A nanobody against ribosomal protein bL21

The target is bL21, a protein of the large subunit of the bacterial ribosome. The site lies in its N-terminal half, on several strands and adjoining loops that mix hydrophobic and charged side chains.

Target sequence: MYAIVSIGGQQFKVEKERKIFVNRLKAKEGSTVDFDQVLMIDNDGEVKIGTPVIEGAKVTAKVLSHLKGDKVIVFKKKRRKGYRKKNGHRQYLSQIQIENIEG

Starting nanobody: QVQLQESGGGLVQAGGSLRLSCAASGTSDSVLLMGWYRQAPGKERELVASILSDGRIIYADSVKGRFTISRDNAKNTVYLQMNSLKPEDTAVYYCAVLYEIVDEPGRVALYWGQGTQVTVSS

Predicted structure:
């Protein structure tokens, strides 16, 4: 069973217990969040596709941690003066674990 | 870069037929789903028909029995045969393709065509 869900402006294929990285969420570490922008569910051969979302569907996840993304690199480097002046724009991510897919 | 090339729209009288095509190219990512959506003036975009990479097909209730979706896997092209057209089918029809991103497990990407106008006169 998997779902296609929109989180933070990006789309993800998710399964129960899967851990993914999404754009930073406001919720605290350890809390549970719901995502209701579910575009598709494939339940072992039974497919629902939203128009544009599936009404009443949701994906529940636990926030595991908040961190800075390495991809835009931010790789870091040491802090530099220019970095502080212009970079309130570092990519911030949350790692979440999918707990349930309802719909 | 992903490119979707749509064709086949136009003006037709009620009861008539049209066939839409959409050819997808420009990426090595795997196709998860190809489909057609439509948007009438003042309304939200809605699903018409979709076909998954494993051949499963979904139709909106409003088109079931009148429209047929098909795919040519060798050409990455999806077709929509629209029969028994009604004025209510008048809309801009959009091709949509959902890809699984090869190097980012769990990420997917949805792309839309430019849209093709279908007008059904009474």
């Amino acid at each position: 069973m998997y779902a296609i869900v929109s989180i933070g402006g990006q789309q993800f294929k998710v399964e129960k217990e899967r851990k993914i990285f999404v754009n930073r969420l406001k919720a605290k570490e350890g809390s549970t969040v719901d995502f209701d922008q579910v575009l598709m569910i494939d339940n072992d051969g039974e497919v629902k596709i939203g128009t544009p979302v599936i009404e009443g569907a949701k994906v529940t996840a636990k926030v595991l941690s908040h961190l800075k993304g390495d991809k835009v690199i931010v790789f870091k480097k040491k802090r530099r003066k220019g970095y502080r002046k212009k970079n309130g724009h570092r990519q911030y991510l949350s790692q979440i674990q999918i707990e349930n897919i309802e719909g | 870069q992903v490119q979707l090339q749509e064709s086949g729209g136009g003006l037709v009288q009620a009861g008539g037929s049209l066939r839409l095509s959409c050819a997808a190219s420009g990426t090595s990512d795997s196709v998860l789903l190809m489909g057609w959506y439509r948007q009438a003036p003042g309304k939200e975009r809605e699903l018409v028909a979709s076909i998954l990479s494993d051949g499963r097909i979904i139709y909106a209730d409003s088109v079931k029995g009148r429209f047929t979706i098909s795919r040519d896997n060798a050409k990455n092209t999806v077709y929509l045969q629209m029969n028994s057209l009604k004025p209510e089918d008048t809309a801009v029809y959009y091709c949509a393709v959902l890809y699984e991103i090869v190097d980012e497990p769990g990420r997917v990407a949805l792309y839309w065509g430019q849209g093709t106008q279908v007008t059904v006169s009474s």

Residues are numbered sequentially along each chain, without an antibody numbering scheme. All structures and shifts in binding here come from computation, not experiment. Each step changes the parent, meaning the best design so far, and is judged against it.

For R56H/R107N/L110V, the computed result is much weaker binding. In the starting design, R56 in CDR2 forms a salt bridge with target D42, R107 in CDR3 lies against target Q10 and F12, and L110 has no stable contact. The variant cannot be placed reliably, so its contacts offer no explanation. The parent stays.

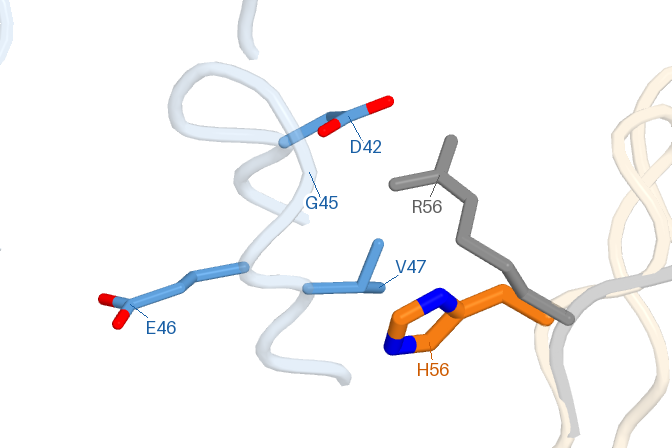
R56H, laid onto the parent's pose near target D42, G45 and V47, with the old side chain gray, the new one orange and target residues blue. These views use one predicted model apiece and draw its polar contacts as dashes; the text counts only contacts that most of the models share.

The L32F/I58V/A109H variant looks like a better binder in the model, and becomes the parent. In CDR1, L32 only grazes target Y2 and I4, whereas phenylalanine packs against both and reaches K13 and M40, plausibly filling a hydrophobic gap. V58 adds target I49 to its contact with V47, H109 brushes target Q11, and framework Y37 gains a hydrogen bond to the target's G50 backbone. The credit cannot be divided among the changes.

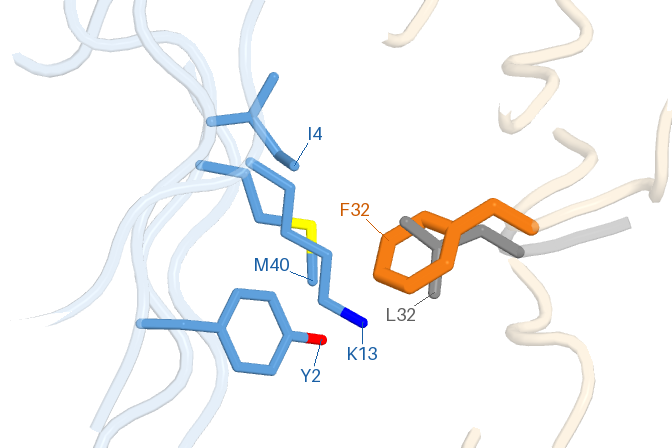
L32F beside target Y2, I4, K13 and M40.

F32Y/D103L/R107L is predicted to weaken binding greatly, and is dropped. Tyrosine retains only target M40 of the phenylalanine's partners, perhaps because its hydroxyl fits poorly there. L107 keeps arginine's contacts with target Q10 and F12, and CDR3 position 103 has no steady partner either way.

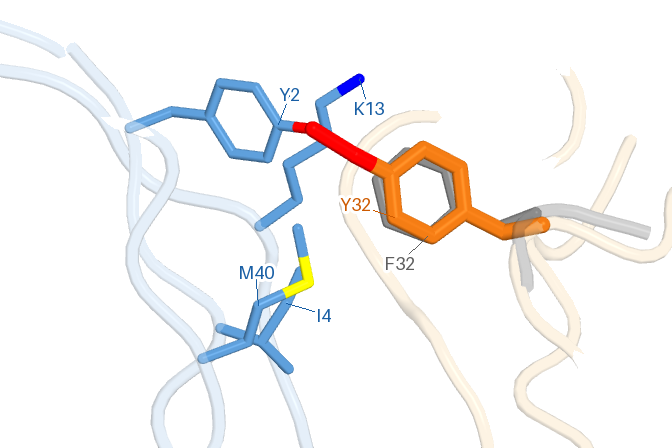
F32Y with target Y2, I4, K13 and M40.

E104Y/V108F likely makes a looser binder, so the parent stands. In CDR3, F108 keeps valine's packing on target I4, Q11 and F12 and its backbone bond to Q11, and also reaches K13. But binder F32 loses contact with that lysine and E100 loses its salt bridge to it, suggesting crowding. Position 104 stays unengaged.

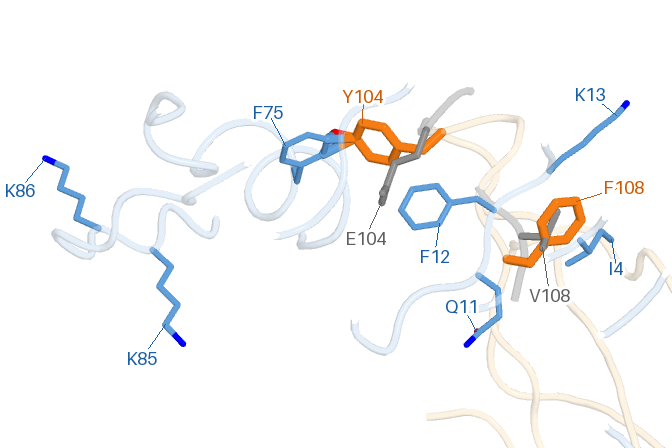
V108F and E104Y, shown with target I4, Q11, F12, K13, F75, K85 and K86.

There is reason to expect that S50V/G106S makes binding stronger, and both changes carry forward. In CDR2, valine turns a glancing contact with target I49 into hydrophobic packing. In CDR3, serine preserves glycine's backbone pairing with target K13 and adds hydrogen bonds to that backbone and to target R18. These gains apparently outweigh F32 slipping off target I4.

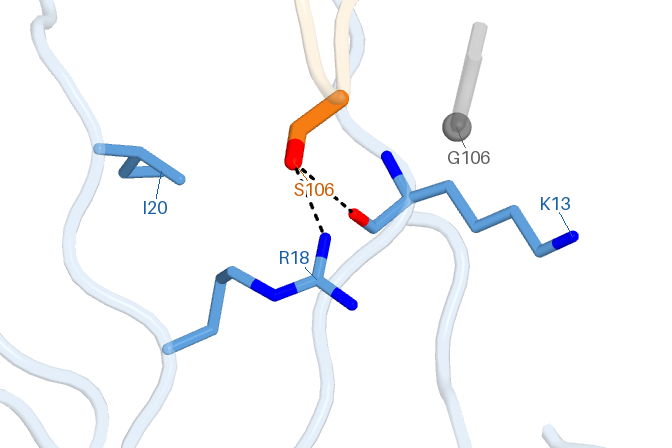
G106S next to target K13, R18 and I20.

The verdict on L98V/E100W is far poorer predicted binding, and the parent stays. Shortening CDR3 residue 98 removes its packing against target I4. Tryptophan lies against target K13 but cannot replace glutamate's salt bridge, so a hydrophobic contact and a charge pair disappear together.

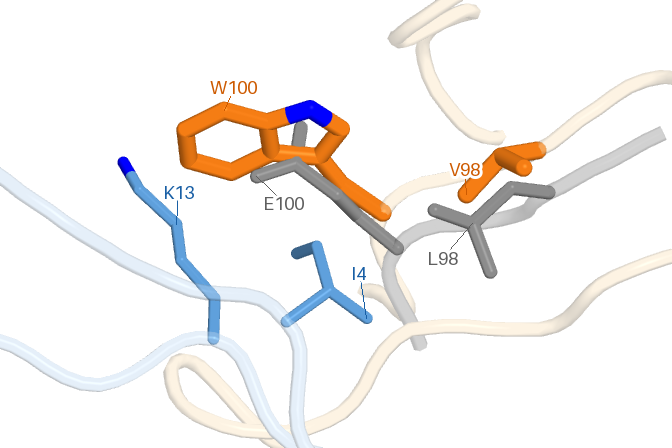
E100W and L98V near target I4 and K13.

Computing V102Y/L110E gives much weaker binding, and it is set aside. CDR3 position 102 has no steady contact before or after. The backbone hydrogen bond that L110 makes to target Q11 in this parent is lost, the pose shifts, and Y37 releases target G50. A charge at 110 may disturb how the loop sits.

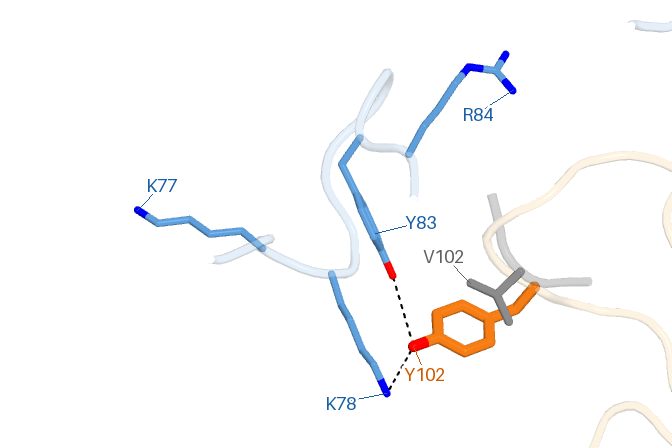
V102Y with target K77, K78, Y83 and R84.

The S106H/V108I/L110Q variant looks like a worse binder in the model, and is not kept. Histidine retains the backbone pairing with target K13 but trades serine's extra hydrogen bonds for packing on target R18 and I20. I108 exchanges target F12 for K13, and Q110 no longer bonds to target Q11. The lost hydrogen bonds may matter more than the new packing.

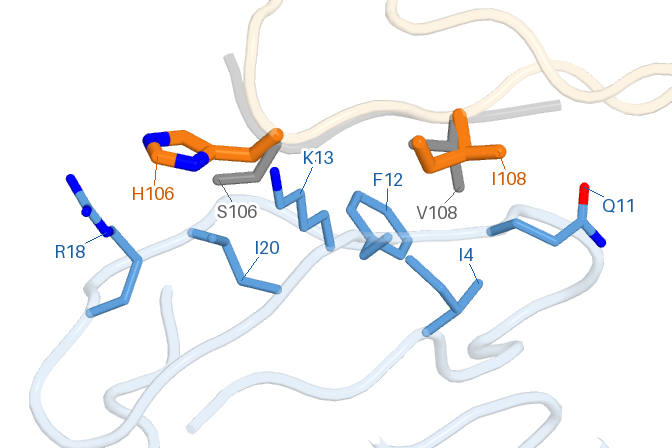
S106H and V108I among target I4, Q11, F12, K13, R18 and I20.

R107K/V108M is predicted to strengthen binding, giving a new parent. Lysine stays against target F12 and now hydrogen-bonds to Q10. Methionine keeps all of valine's contacts and reaches target K13; unlike the earlier phenylalanine it spares E100's salt bridge, perhaps because it is flexible. F32 leaves that lysine, but L98 and L110 now pack against target Q11, and Y37 against target P52.

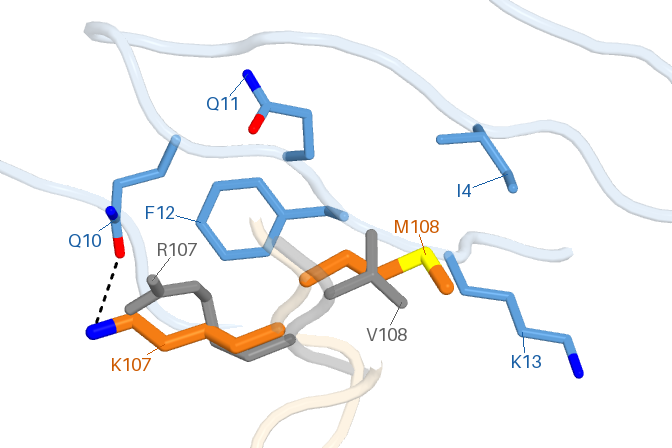
V108M and R107K along target I4 and Q10 to K13.

F32Q/E104G likely makes a much looser binder, and is discarded. Glutamine gives up the ring's packing on target Y2, I4 and M40 and merely brushes K13, consistent with a patch that prefers nonpolar partners. Position 104 remains unengaged, while framework Y37 and W112 lose target P52.

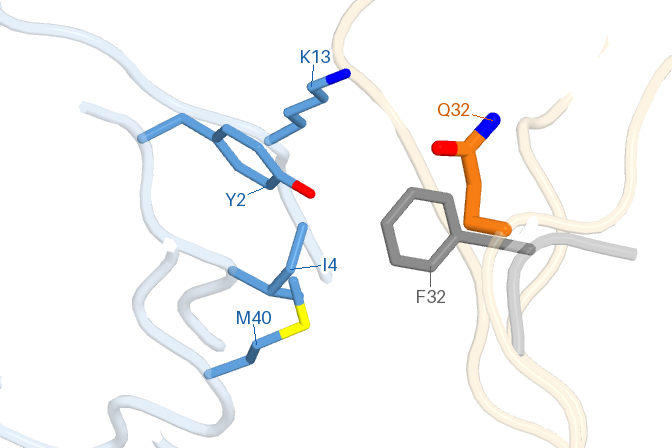
F32Q beside target Y2, I4, K13 and M40.

We can expect H109K/L110V to make binding weaker, so the parent stands. The local contacts do little to explain it: K109 only skims target G9 and Q11, and valine retains leucine's bond and packing with Q11. The losses are elsewhere, with Y37, L98 and W112 leaving target T51, Q11 and P52 respectively.

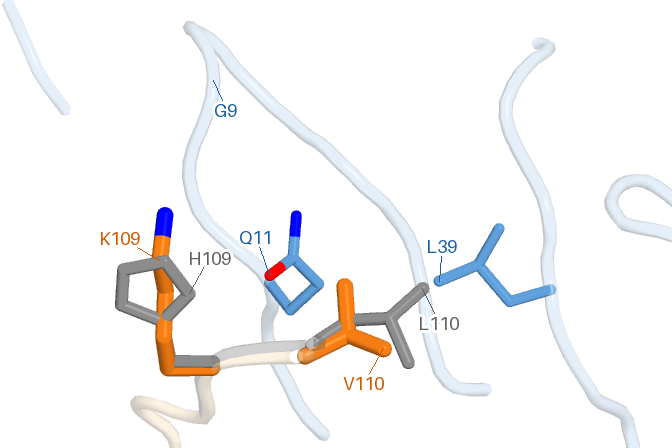
L110V and H109K near target G9, Q11 and L39.

The bottom line on V50P/R56Y is poorer predicted binding, and neither change is kept. Proline still packs against target I49. Tyrosine rests on target V47, but forfeits arginine's salt bridge to D42 and hydrogen bond to the G45 backbone, probably a poor trade. Y37 also loses its bond to target G50.

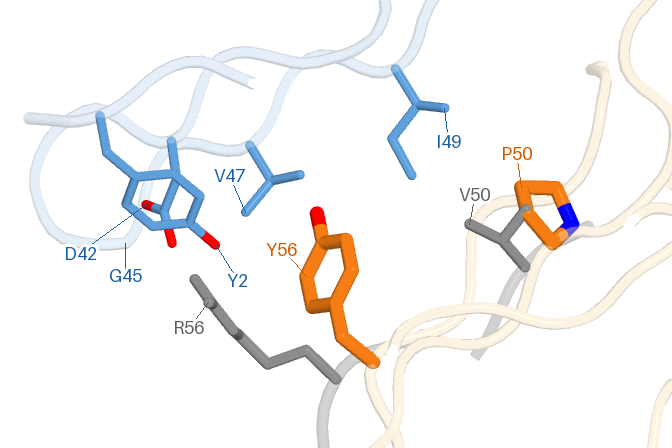
R56Y and V50P with target Y2, D42, G45, V47 and I49.

For F32M/L98I/E100L, computed binding is far weaker, and the parent remains. M32 holds target Y2 and I4 but misses M40. I98 loses target I4 and Q11, so, as with valine, branching close to the backbone seems ill-suited here. L100 has no charge to offer target K13 and makes no stable contact.

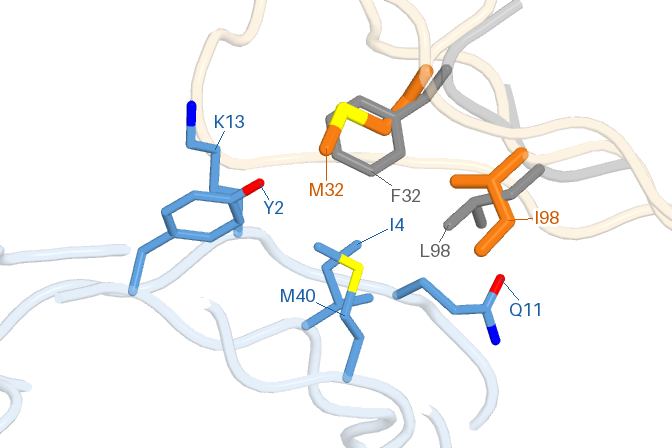
F32M and L98I near target Y2, I4, Q11, K13 and M40.

The R56V/L110S variant looks like a much worse binder in the model, and is dropped. Valine touches target V47 but abandons D42 and G45, and the binder's D54 now sits near target D42, where the like charges probably repel. Serine loses leucine's bond and packing with target Q11, and Y37 comes away from target G50 to P52.

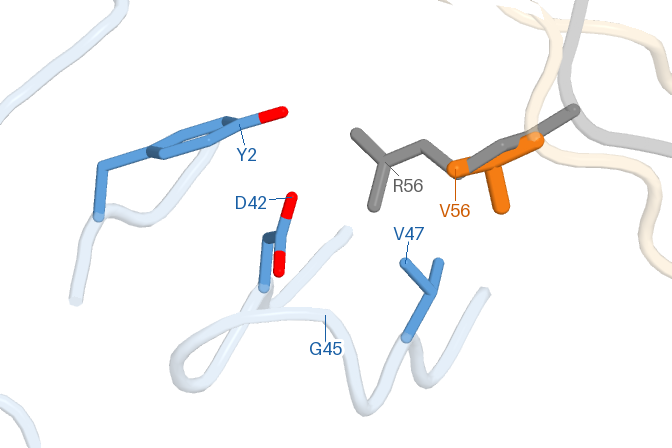
R56V with target Y2, D42, G45 and V47.

K107Q/M108Q is predicted to weaken binding sharply, and is not kept. Q107 stays against target F12 but loses the hydrogen bond to Q10. Q108 retains the backbone pairing with target Q11 yet loses F12 and K13, suggesting that a polar side chain of similar length cannot replace methionine.

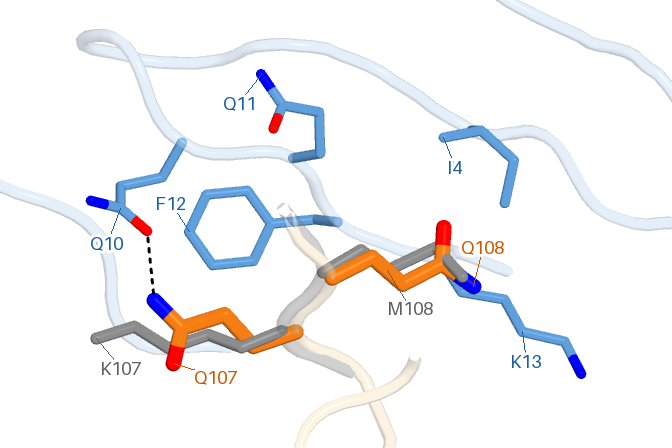
M108Q and K107Q along target I4 and Q10 to K13.

H109G/L110Q likely makes a far looser binder, so the parent stays. Glycine, like histidine, only grazes target Q11, while Q110 packs there without the backbone hydrogen bond. The pose shifts and M108 loses target I4, possibly because glycine makes the loop more flexible.

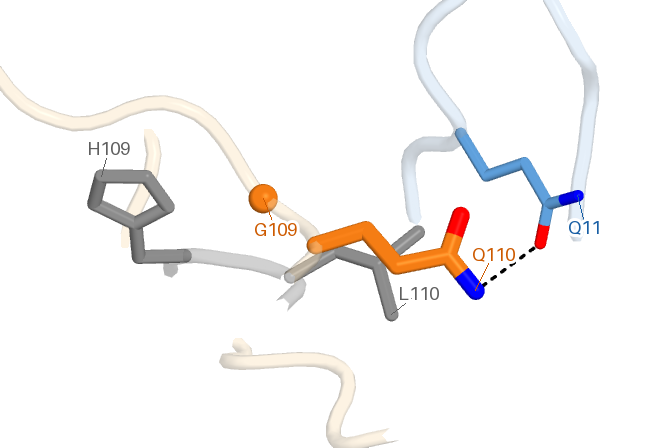
L110Q and H109G at target Q11, with the parent laid onto the new pose.

There is reason to expect M108F/L110F to make binding much weaker, and it is set aside. F108 matches methionine's contacts, while F110 keeps the backbone bond to target Q11 but loses the packing. L98 also leaves that glutamine, and S106 loses its extra bond to target K13. The rings may be too bulky for the loop to seat properly.

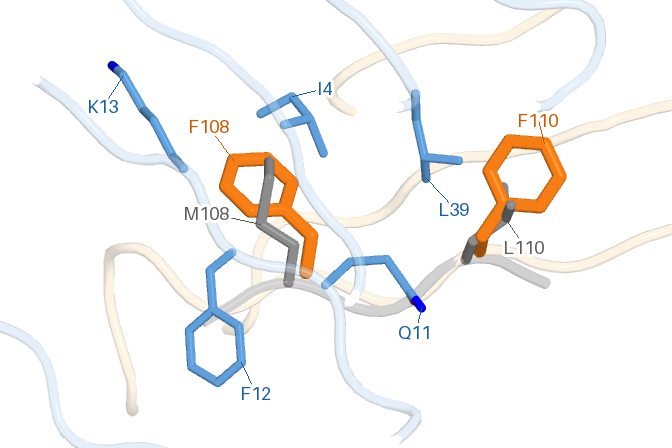
M108F and L110F with target I4, Q11, F12, K13 and L39.

The best design overall carries L32F/S50V/I58V/G106S/R107K/V108M/A109H. It is predicted to bind far better than the start, with a confidently modelled interface.

Final sequence: QVQLQESGGGLVQAGGSLRLSCAASGTSDSVFLMGWYRQAPGKERELVAVILSDGRIVYADSVKGRFTISRDNAKNTVYLQMNSLKPEDTAVYYCAVLYEIVDEPSKMHLYWGQGTQVTVSS

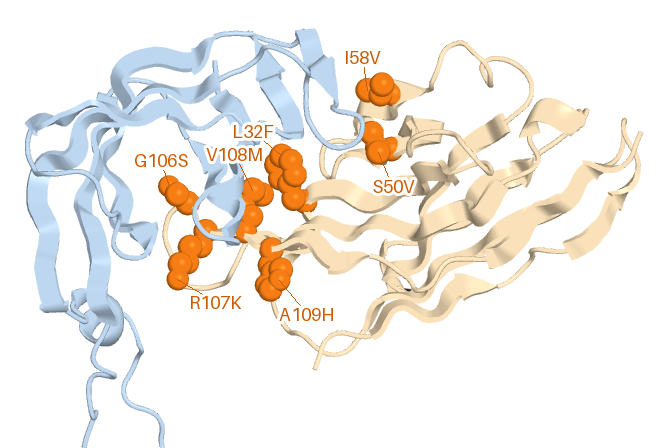
The final complex, with the target pale blue, the binder pale orange and side chains that differ from the start as orange spheres.

Since changes always came in groups, preferences at single positions remain inferences. The predictions favor a CDR3 that hydrogen-bonds through its backbone to the target's Q10 to K13 strand, with serine at 106, lysine at 107, flexible hydrophobic methionine at 108 and leucine at 110. Binder F32 and L98 cover the patch around target I4. L47, V50 and V58 supply aliphatic packing around target I49, while framework Y37 and W112 meet the target's G50 to P52 loop. Binder R56 and E100 provide opposite charges for target D42 and K13.

The predictions disfavor removing either charge, putting polar groups at 32 or 108, using valine or isoleucine at 98, or placing a ring at 108. Every variant that replaces L110, whether with a smaller, polar or aromatic residue, is also predicted to bind less well.